In the first helix of the target, a lysine stands among arginines and a few greasy side chains, so a binder there must answer positive charge and bare hydrocarbon at once. The target was the bacterial cation tolerance protein CutA, and the binder was a three-helix miniprotein of 63 residues. Every structure and every ranking below was computed; no experiment stands behind them.

Target sequence: MKYCCILSTVPGIKRARILAGLLISRRLAACVQILPGLESHYRWRGKKETSKEVLLLIKTQVSNYKRLEKTLLENHPYEVPEIICLPITKGSKAYLDWISKEVTAL

Starting binder sequence: QTEEEREKFLDELMDQYLEFLYEFSKKNDPTSEEAIKAYDAMFEFFLELLKAYGFDKFFDEIN

Here is the predicted structure of the unmutated complex.
């Protein structure tokens, strides 16, 4: 698969906006969609936790994943940040071509 | 200043940082080693500004 959607979560919209701007400016992503209003339920160190979070949907090429992951890890507030790569198996040609154009350096 | 005014000022600082990133990337190869070092330096400067204005704790709060 040439294209992917990367999921990552952050605690608030301001961090999400900064990360989105950084990824776009560095051409590591073509699009970053910010979806507030997540309620995350999980266990952490034996305790039940509930947190409000913001989801980042990051559209890019698979070849950018390693650099994108490094950038997220360096700028992420969490001890164990969520960074998950989902391959895009199908998409409209125009949209996928646009992703390639935006993440390719001139 | 009210909390609304402080929030607006923080948003303006964030917008200025993002605009500076955008303008830098138009004039430079964003994948170069020089650019990567510059992005790191710009981010560290932005964090110091947040700290100087007392926004460092506010920045990661859920809105």

The lysine is K14. Around it lay R15, R17 and I18 on the same helix, then G21, L22, S25 and R26 further along, with P11, K52 and P77 at the edges. In the starting model, helix 1 of the binder ran across K14, I18 and L22, helix 2 reached R26 and N75, and the C-terminal end covered R15 and K52. Each trial below altered the parent sequence, meaning the best design up to that point.

Trial 1 combined three mutations, E7K, L10F and F59L. In the parent sequence, E7 formed a salt bridge with target K14, L10 packed against the same lysine, and F59, on helix 3, covered K14, R15 and I18. Think of the trio as a predicted downgrade to binding, and a plain one; the parent sequence was kept. The model gave no trustworthy placement, so new contacts could not be read. E7K set a positive charge facing K14, a likely source of repulsion, but the three effects could not be separated.

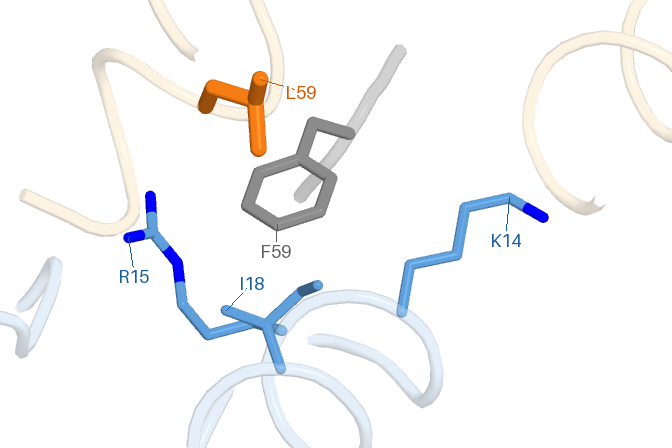
Close-up of F59L laid onto the earlier pose, with the old side chain in gray, the new one in orange and target K14, R15 and I18 in blue. These views use one predicted model apiece and draw its polar contacts as dashes; the discussion ignores those that don't recur across predictions.

Trial 2 made one mutation, D40E. D40 sat on helix 2, where its negative charge lay close to the target's E74, a pairing of like charges. It seemed that the D40E variant would bind the target less strongly than the parent sequence, which was therefore retained. No reliable pose emerged. Glutamate is longer but carries the same charge, so it probably offered no relief from E74.

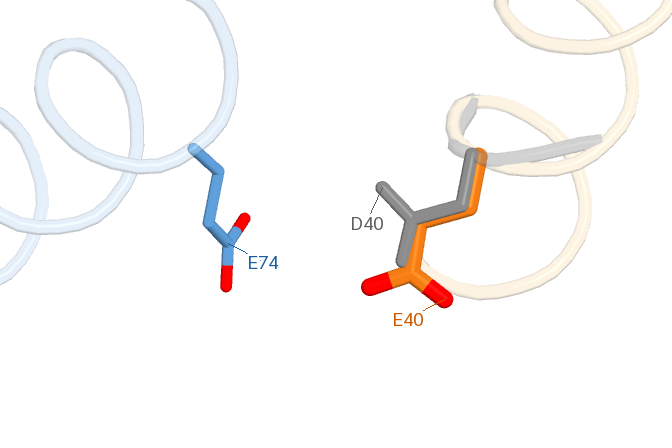
Close-up of D40E laid onto the earlier pose, with target E74.

Trial 3 tested D11W. On helix 1, D11 made a salt bridge with target K14. Taken alone, the D11W variant was predicted to bind the target less tightly than the parent sequence, which stayed in place. Its interface was not modelled with confidence. Tryptophan is bulky and uncharged, so it could not offer K14 the negative partner that aspartate had, which may explain the drop.

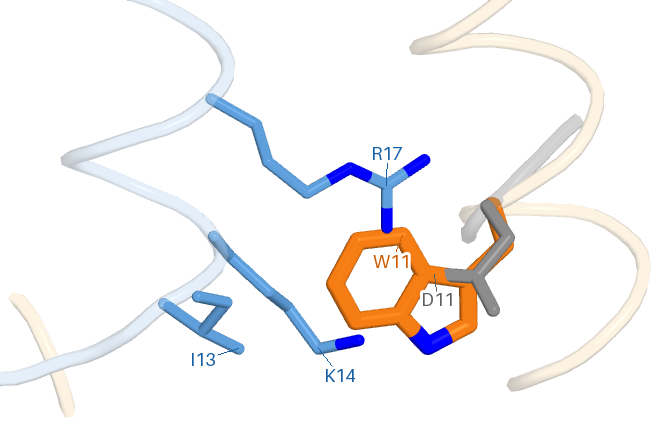
Close-up of D11W laid onto the earlier pose, with target I13, K14 and R17.

Trial 4 paired L47F, on helix 2, with I62N, in the C-terminal loop. L47 had no steady contact with the target, while I62 lay against K52. Together the mutations were predicted to boost affinity for the target, and the double variant became the new parent sequence. F47 now packed on R15, and N62 kept its place on K52 while adding hydrogen bonds to the backbone of P11 and K52. The D11 salt bridge with K14 and the N63 contact with I13 were lost. A polar side chain probably suited the exposed backbone there better than isoleucine, though the share owed to each mutation was unknown.

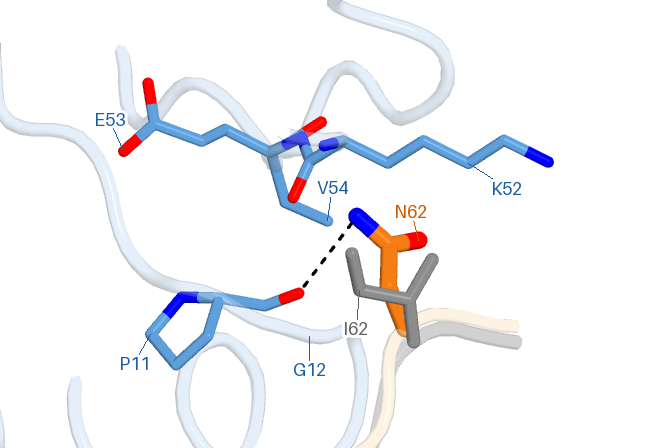
Close-up of I62N, with target P11, G12, K52, E53 and V54.

Trial 5 changed Y39 to leucine, Y39L. From helix 2, Y39 packed on target L22 and R26 and hydrogen-bonded to the backbone of S25. Think of Y39L as a large downgrade to predicted binding; the parent sequence was unchanged. The variant's pose was too uncertain to interpret. Leucine has no hydroxyl and no aromatic ring, so it could not have replaced the hydrogen bond to S25.

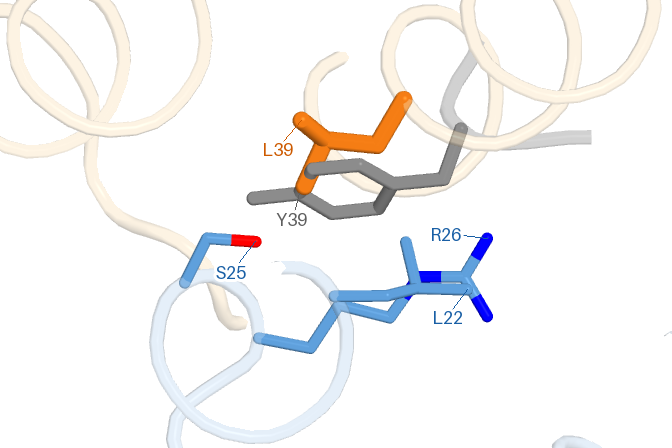
Close-up of Y39L, with target L22, S25 and R26.

Trial 6 joined L21M, D40Y and N63F. L21 packed on target L22 from helix 1, D40 still sat near E74, and N63, at the C-terminus, made only slight contact with I13. It seemed that the triple variant would bind the target far less strongly than the parent sequence, which was kept. With no dependable pose, the contacts did not show which mutation was responsible.

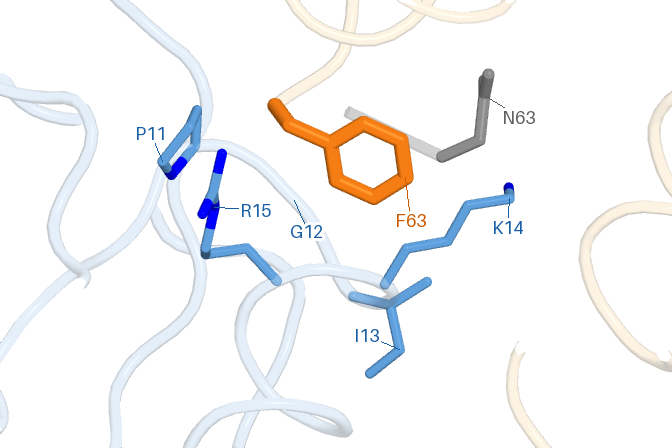
Close-up of N63F laid onto the earlier pose, with target P11, G12, I13, K14 and R15.

Trial 7 examined F59L by itself. F59 covered K14, R15 and I18 of the target. Taken alone, the F59L variant was predicted to bind the target less tightly than the parent sequence, and it was not carried forward. The model again left the interface unsettled. Leucine is smaller and lacks the aromatic face that phenylalanine can lay against both charged and greasy neighbors, a probable reason for the loss.

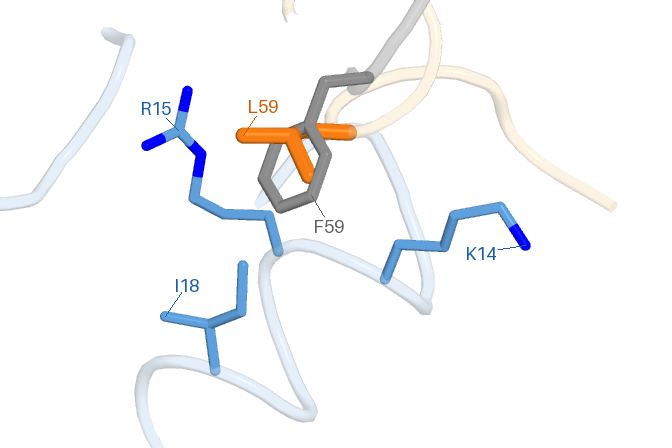
Close-up of F59L, with target K14, R15 and I18.

Trial 8 put M14L together with F43A. M14, in the middle of helix 1, packed on target K14, R17 and I18, and F43, on helix 2, packed on N75. The pair was predicted to compromise affinity for the target severely, so the parent sequence stood. No firm pose was available, and the trial could not tell which of the two shortened side chains mattered.

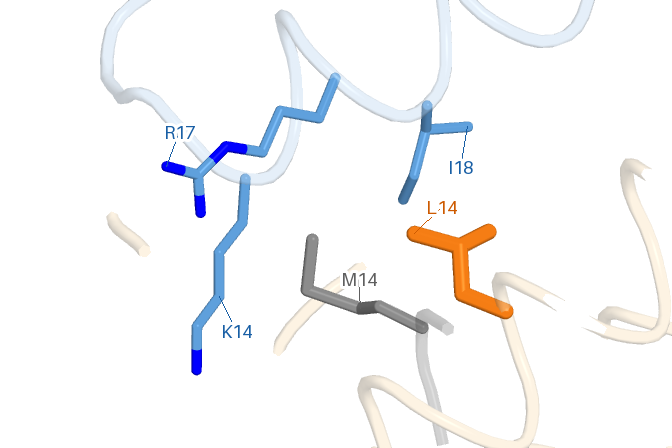
Close-up of M14L, with target K14, R17 and I18.

Trial 9 returned to position 43 with F43T. F43 rested on N75 of the target. Think of F43T as a predicted upgrade to binding; it was carried forward into the parent sequence. T43 made only light contact with L22 and N75, so added contact did not explain the gain. A small polar side chain may simply have been more at ease than a large greasy one beside polar N75.

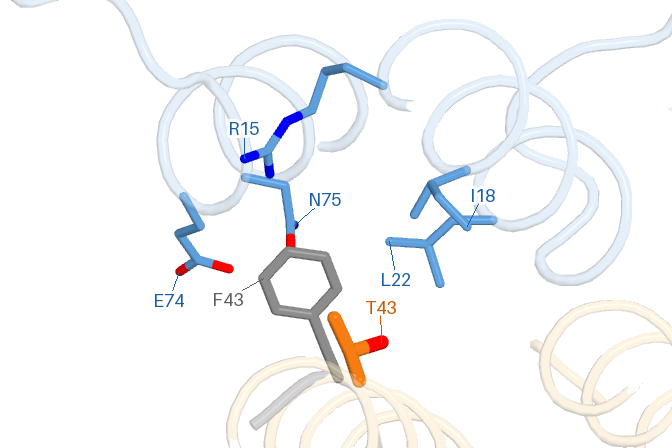
Close-up of F43T, with target R15, I18, L22, E74 and N75.

Trial 10 combined P30E and F59M. P30, in the loop between helices 1 and 2, packed on target R26 and R27; F59 covered K14, R15 and I18. It seemed that the double variant would bind the target less strongly than the parent sequence, which remained. E30 gained a salt bridge with R27 and a hydrogen bond to T104, D11 regained its salt bridge with K14, and L18 packed on G21. M59, however, packed only on K14, with a backbone-to-backbone hydrogen bond to R15. The lost aromatic cover over R15 and I18 may have outweighed the new polar contacts, although the mutations were not separated.

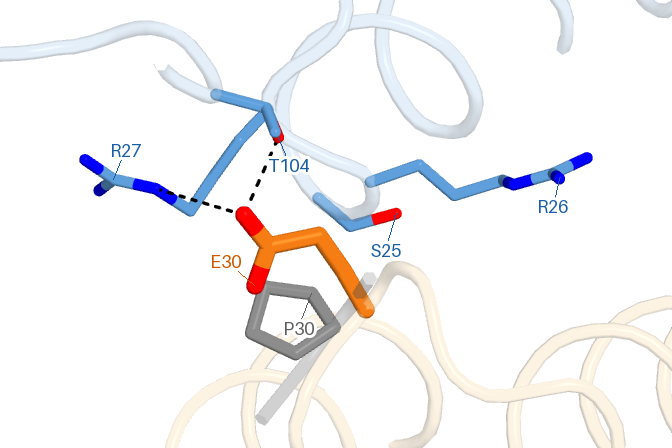
Close-up of P30E, with target S25, R26, R27 and T104.

Trial 11 made Y39L again, now with T43 present. Y39 packed on L22, S25 and R26 and hydrogen-bonded to the S25 backbone. Taken alone, the Y39L variant was predicted to bind the target less tightly than the parent sequence, which was retained. L39 only grazed R26. L18 gained a contact with R17, and D40 moved from the neighborhood of E74 into a salt bridge with R26. Those gains apparently did not repay the lost tyrosine hydrogen bond.

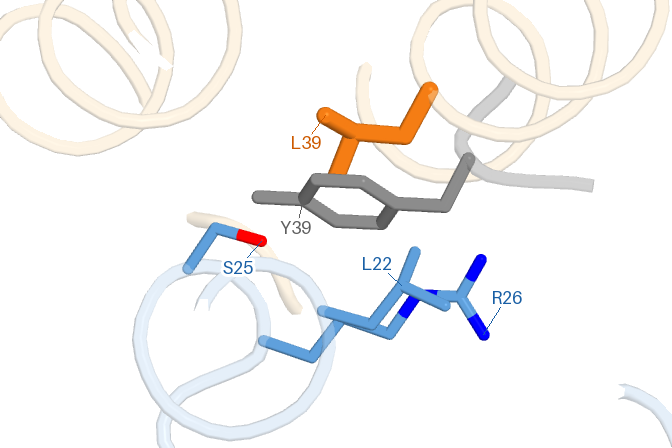
Close-up of Y39L in the background carrying T43, with target L22, S25 and R26.

Trial 12 brought L18S, Y22S and S25D together on helix 1. L18 packed on I18 of the target, Y22 on G21, I24 and S25, and the binder's S25 on the target's S25. The three mutations were predicted to compromise affinity for the target heavily, and the parent sequence was kept. The model proposed no convincing pose. Two serines removed much of the nonpolar surface facing I18 and I24, a likely contributor, but S25D was not tested separately.

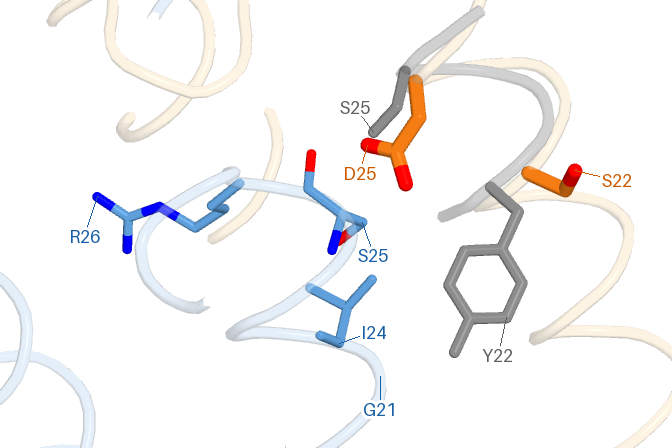
Close-up of Y22S and S25D laid onto the earlier pose, with target G21, I24, S25 and R26.

Trial 13 combined E7R, L21R and D29S. E7 held its salt bridge with K14, L21 packed on target L22, and D29, in the loop, had no steady contact. Think of this set as a large predicted downgrade to binding; none of it was carried forward. The interface could not be modelled reliably. Two new arginines facing a surface already rich in positive charge would be expected to meet repulsion, though their shares remained unresolved.

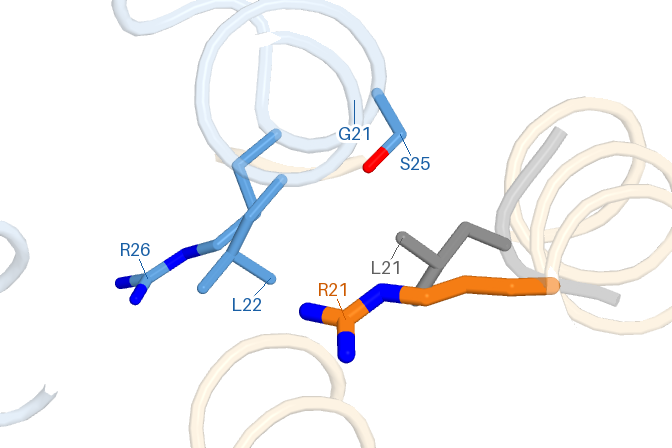
Close-up of L21R laid onto the earlier pose, with target G21, L22, S25 and R26.

Trial 14 isolated position 7 with E7A. E7 formed the salt bridge with target K14. It seemed that the E7A variant would bind the target far less strongly than the parent sequence, which was left as it was. No clear pose was returned. Alanine has no charge to offer K14, so loss of the salt bridge was the simplest explanation.

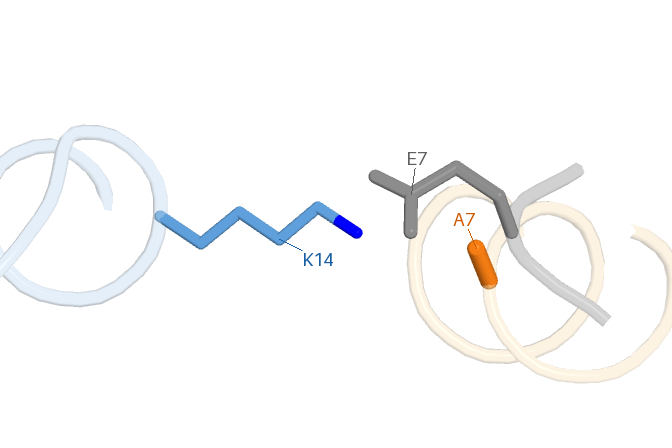
Close-up of E7A, with target K14.

Trial 15 tested K26D. K26 lay at the end of helix 1 and had no steady contact with the target. Taken alone, the K26D variant was predicted to bind the target more tightly than the parent sequence, and it became the new one. D26 made no steady contact either, so the contacts did not explain the result. Replacing a positive charge with a negative one may have suited the target's largely positive surface from a distance.

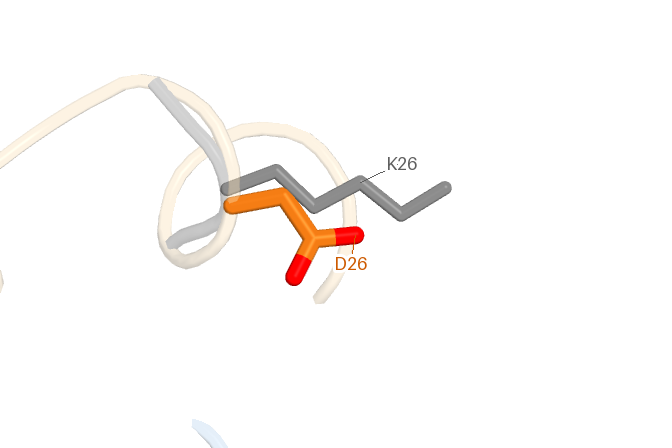
Close-up of K26D, with no target residue near enough to be drawn.

Trial 16 placed Y39L in the background carrying D26. Y39 packed on S25 and R26 and hydrogen-bonded to the S25 backbone. The mutation was predicted to compromise affinity for the target, and the parent sequence was retained. L39 again made only faint contact with R26. T31 reached T104 and D40 formed a salt bridge with R26, but Y22 and P30 lost contacts with S25 and R26, and the binder's S25 lost its hydrogen bond to the target's S25 backbone. As before, leucine could not supply the tyrosine's polar contact.

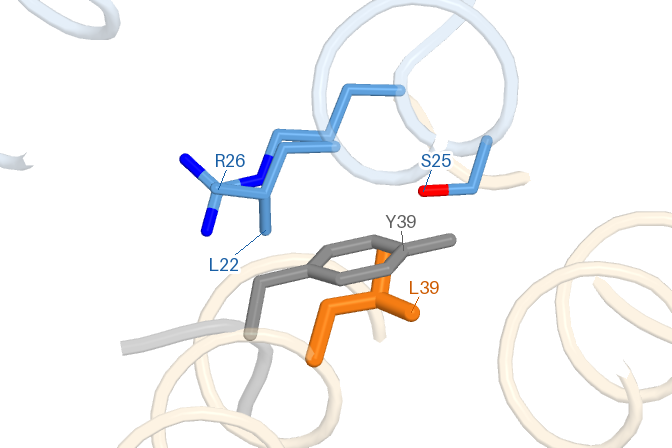
Close-up of Y39L in the background carrying D26, with target L22, S25 and R26.

Trial 17 introduced L10I, M14L and Y17F along helix 1. L10 packed on K14, M14 on K14, R17 and I18, and Y17 on I18. Think of the trio as a predicted upgrade to binding; all three mutations entered the parent sequence. I10, L14 and F17 kept the contacts of the residues they replaced, while L18 and F47 lost I18 and Y22 lost G21. The contact list therefore did not explain the gain. Removing the tyrosine hydroxyl beside greasy I18 may have helped, but no mutation was tested apart from the others.

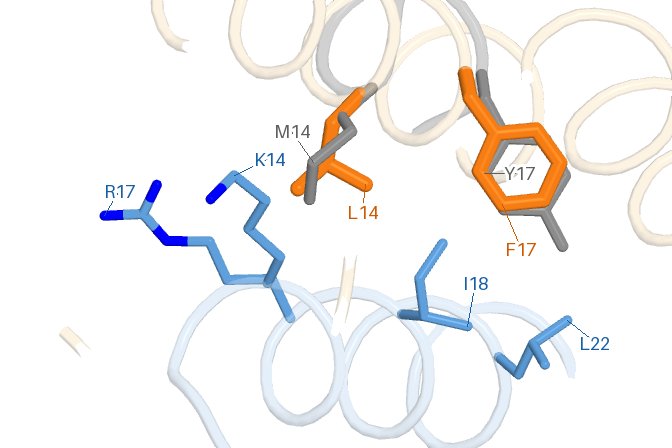
Close-up of M14L and Y17F, with target K14, R17, I18 and L22.

Trial 18 tried F9L. F9, on helix 1, had no steady contact with the target. It seemed that the F9L variant would bind the target about as strongly as the parent sequence, which was kept. L9 made no steady contact either, consistent with a position of little direct influence, although N62 lost its contacts with K52.

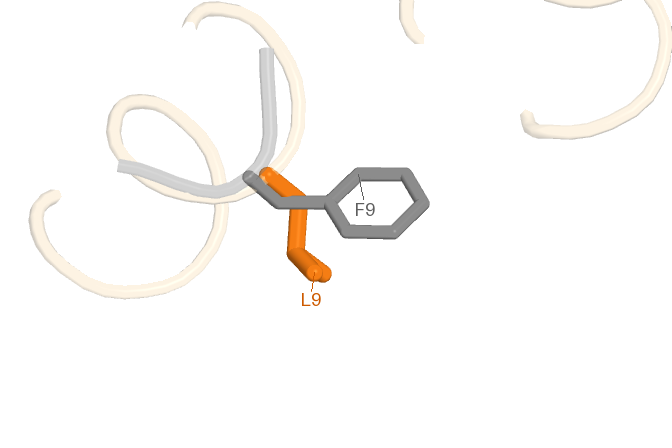
Close-up of F9L, with no target residue near enough to be drawn.

The best design overall was the product of trial 17, carrying L10I, M14L, Y17F, K26D, F43T, L47F and I62N. It was predicted to be far better than the starting binder, with a confidently modelled interface.

Final binder sequence: QTEEEREKFIDELLDQFLEFLYEFSDKNDPTSEEAIKAYDAMTEFFFELLKAYGFDKFFDENN

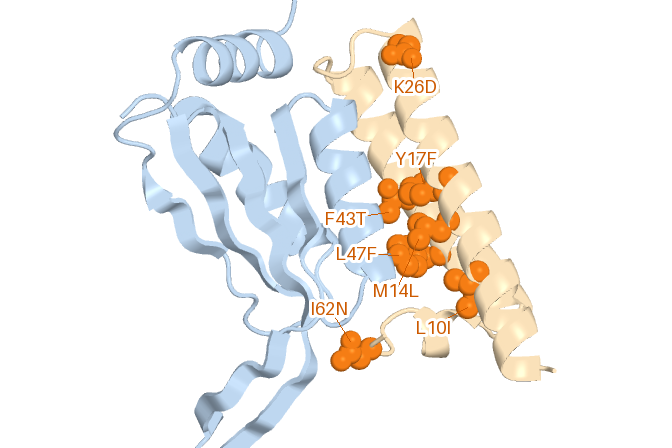
The whole final complex, with the target in pale blue, the binder in pale orange and the side chains that differ from the start as orange spheres.

Taken together, the predictions favored a binder that met K14 with negative charge and I18 with nonpolar side chains. Glutamate at position 7 was the clearest requirement: alanine alone was strongly unfavorable, and both positively charged replacements sat in losing combinations. Position 59 favored phenylalanine over K14, R15 and I18, since leucine alone fared worse and methionine did so alongside P30E. Position 39 favored tyrosine, whose hydrogen bond to the S25 backbone leucine failed to replace in three backgrounds. Aspartate was preferred to tryptophan at position 11 and to glutamate at position 40.

Nonpolar residues at 10, 14 and 17 suited the K14 and I18 surface, and F47 and N62 suited R15 and K52, but each group was accepted together, so individual credit remains open. Threonine at 43 and aspartate at 26 were favored without clear support from contacts. The predictions advised against adding positive charge opposite the target's lysine and arginines, and against stripping nonpolar surface from helix 1, though the evidence for the latter came from combined mutations.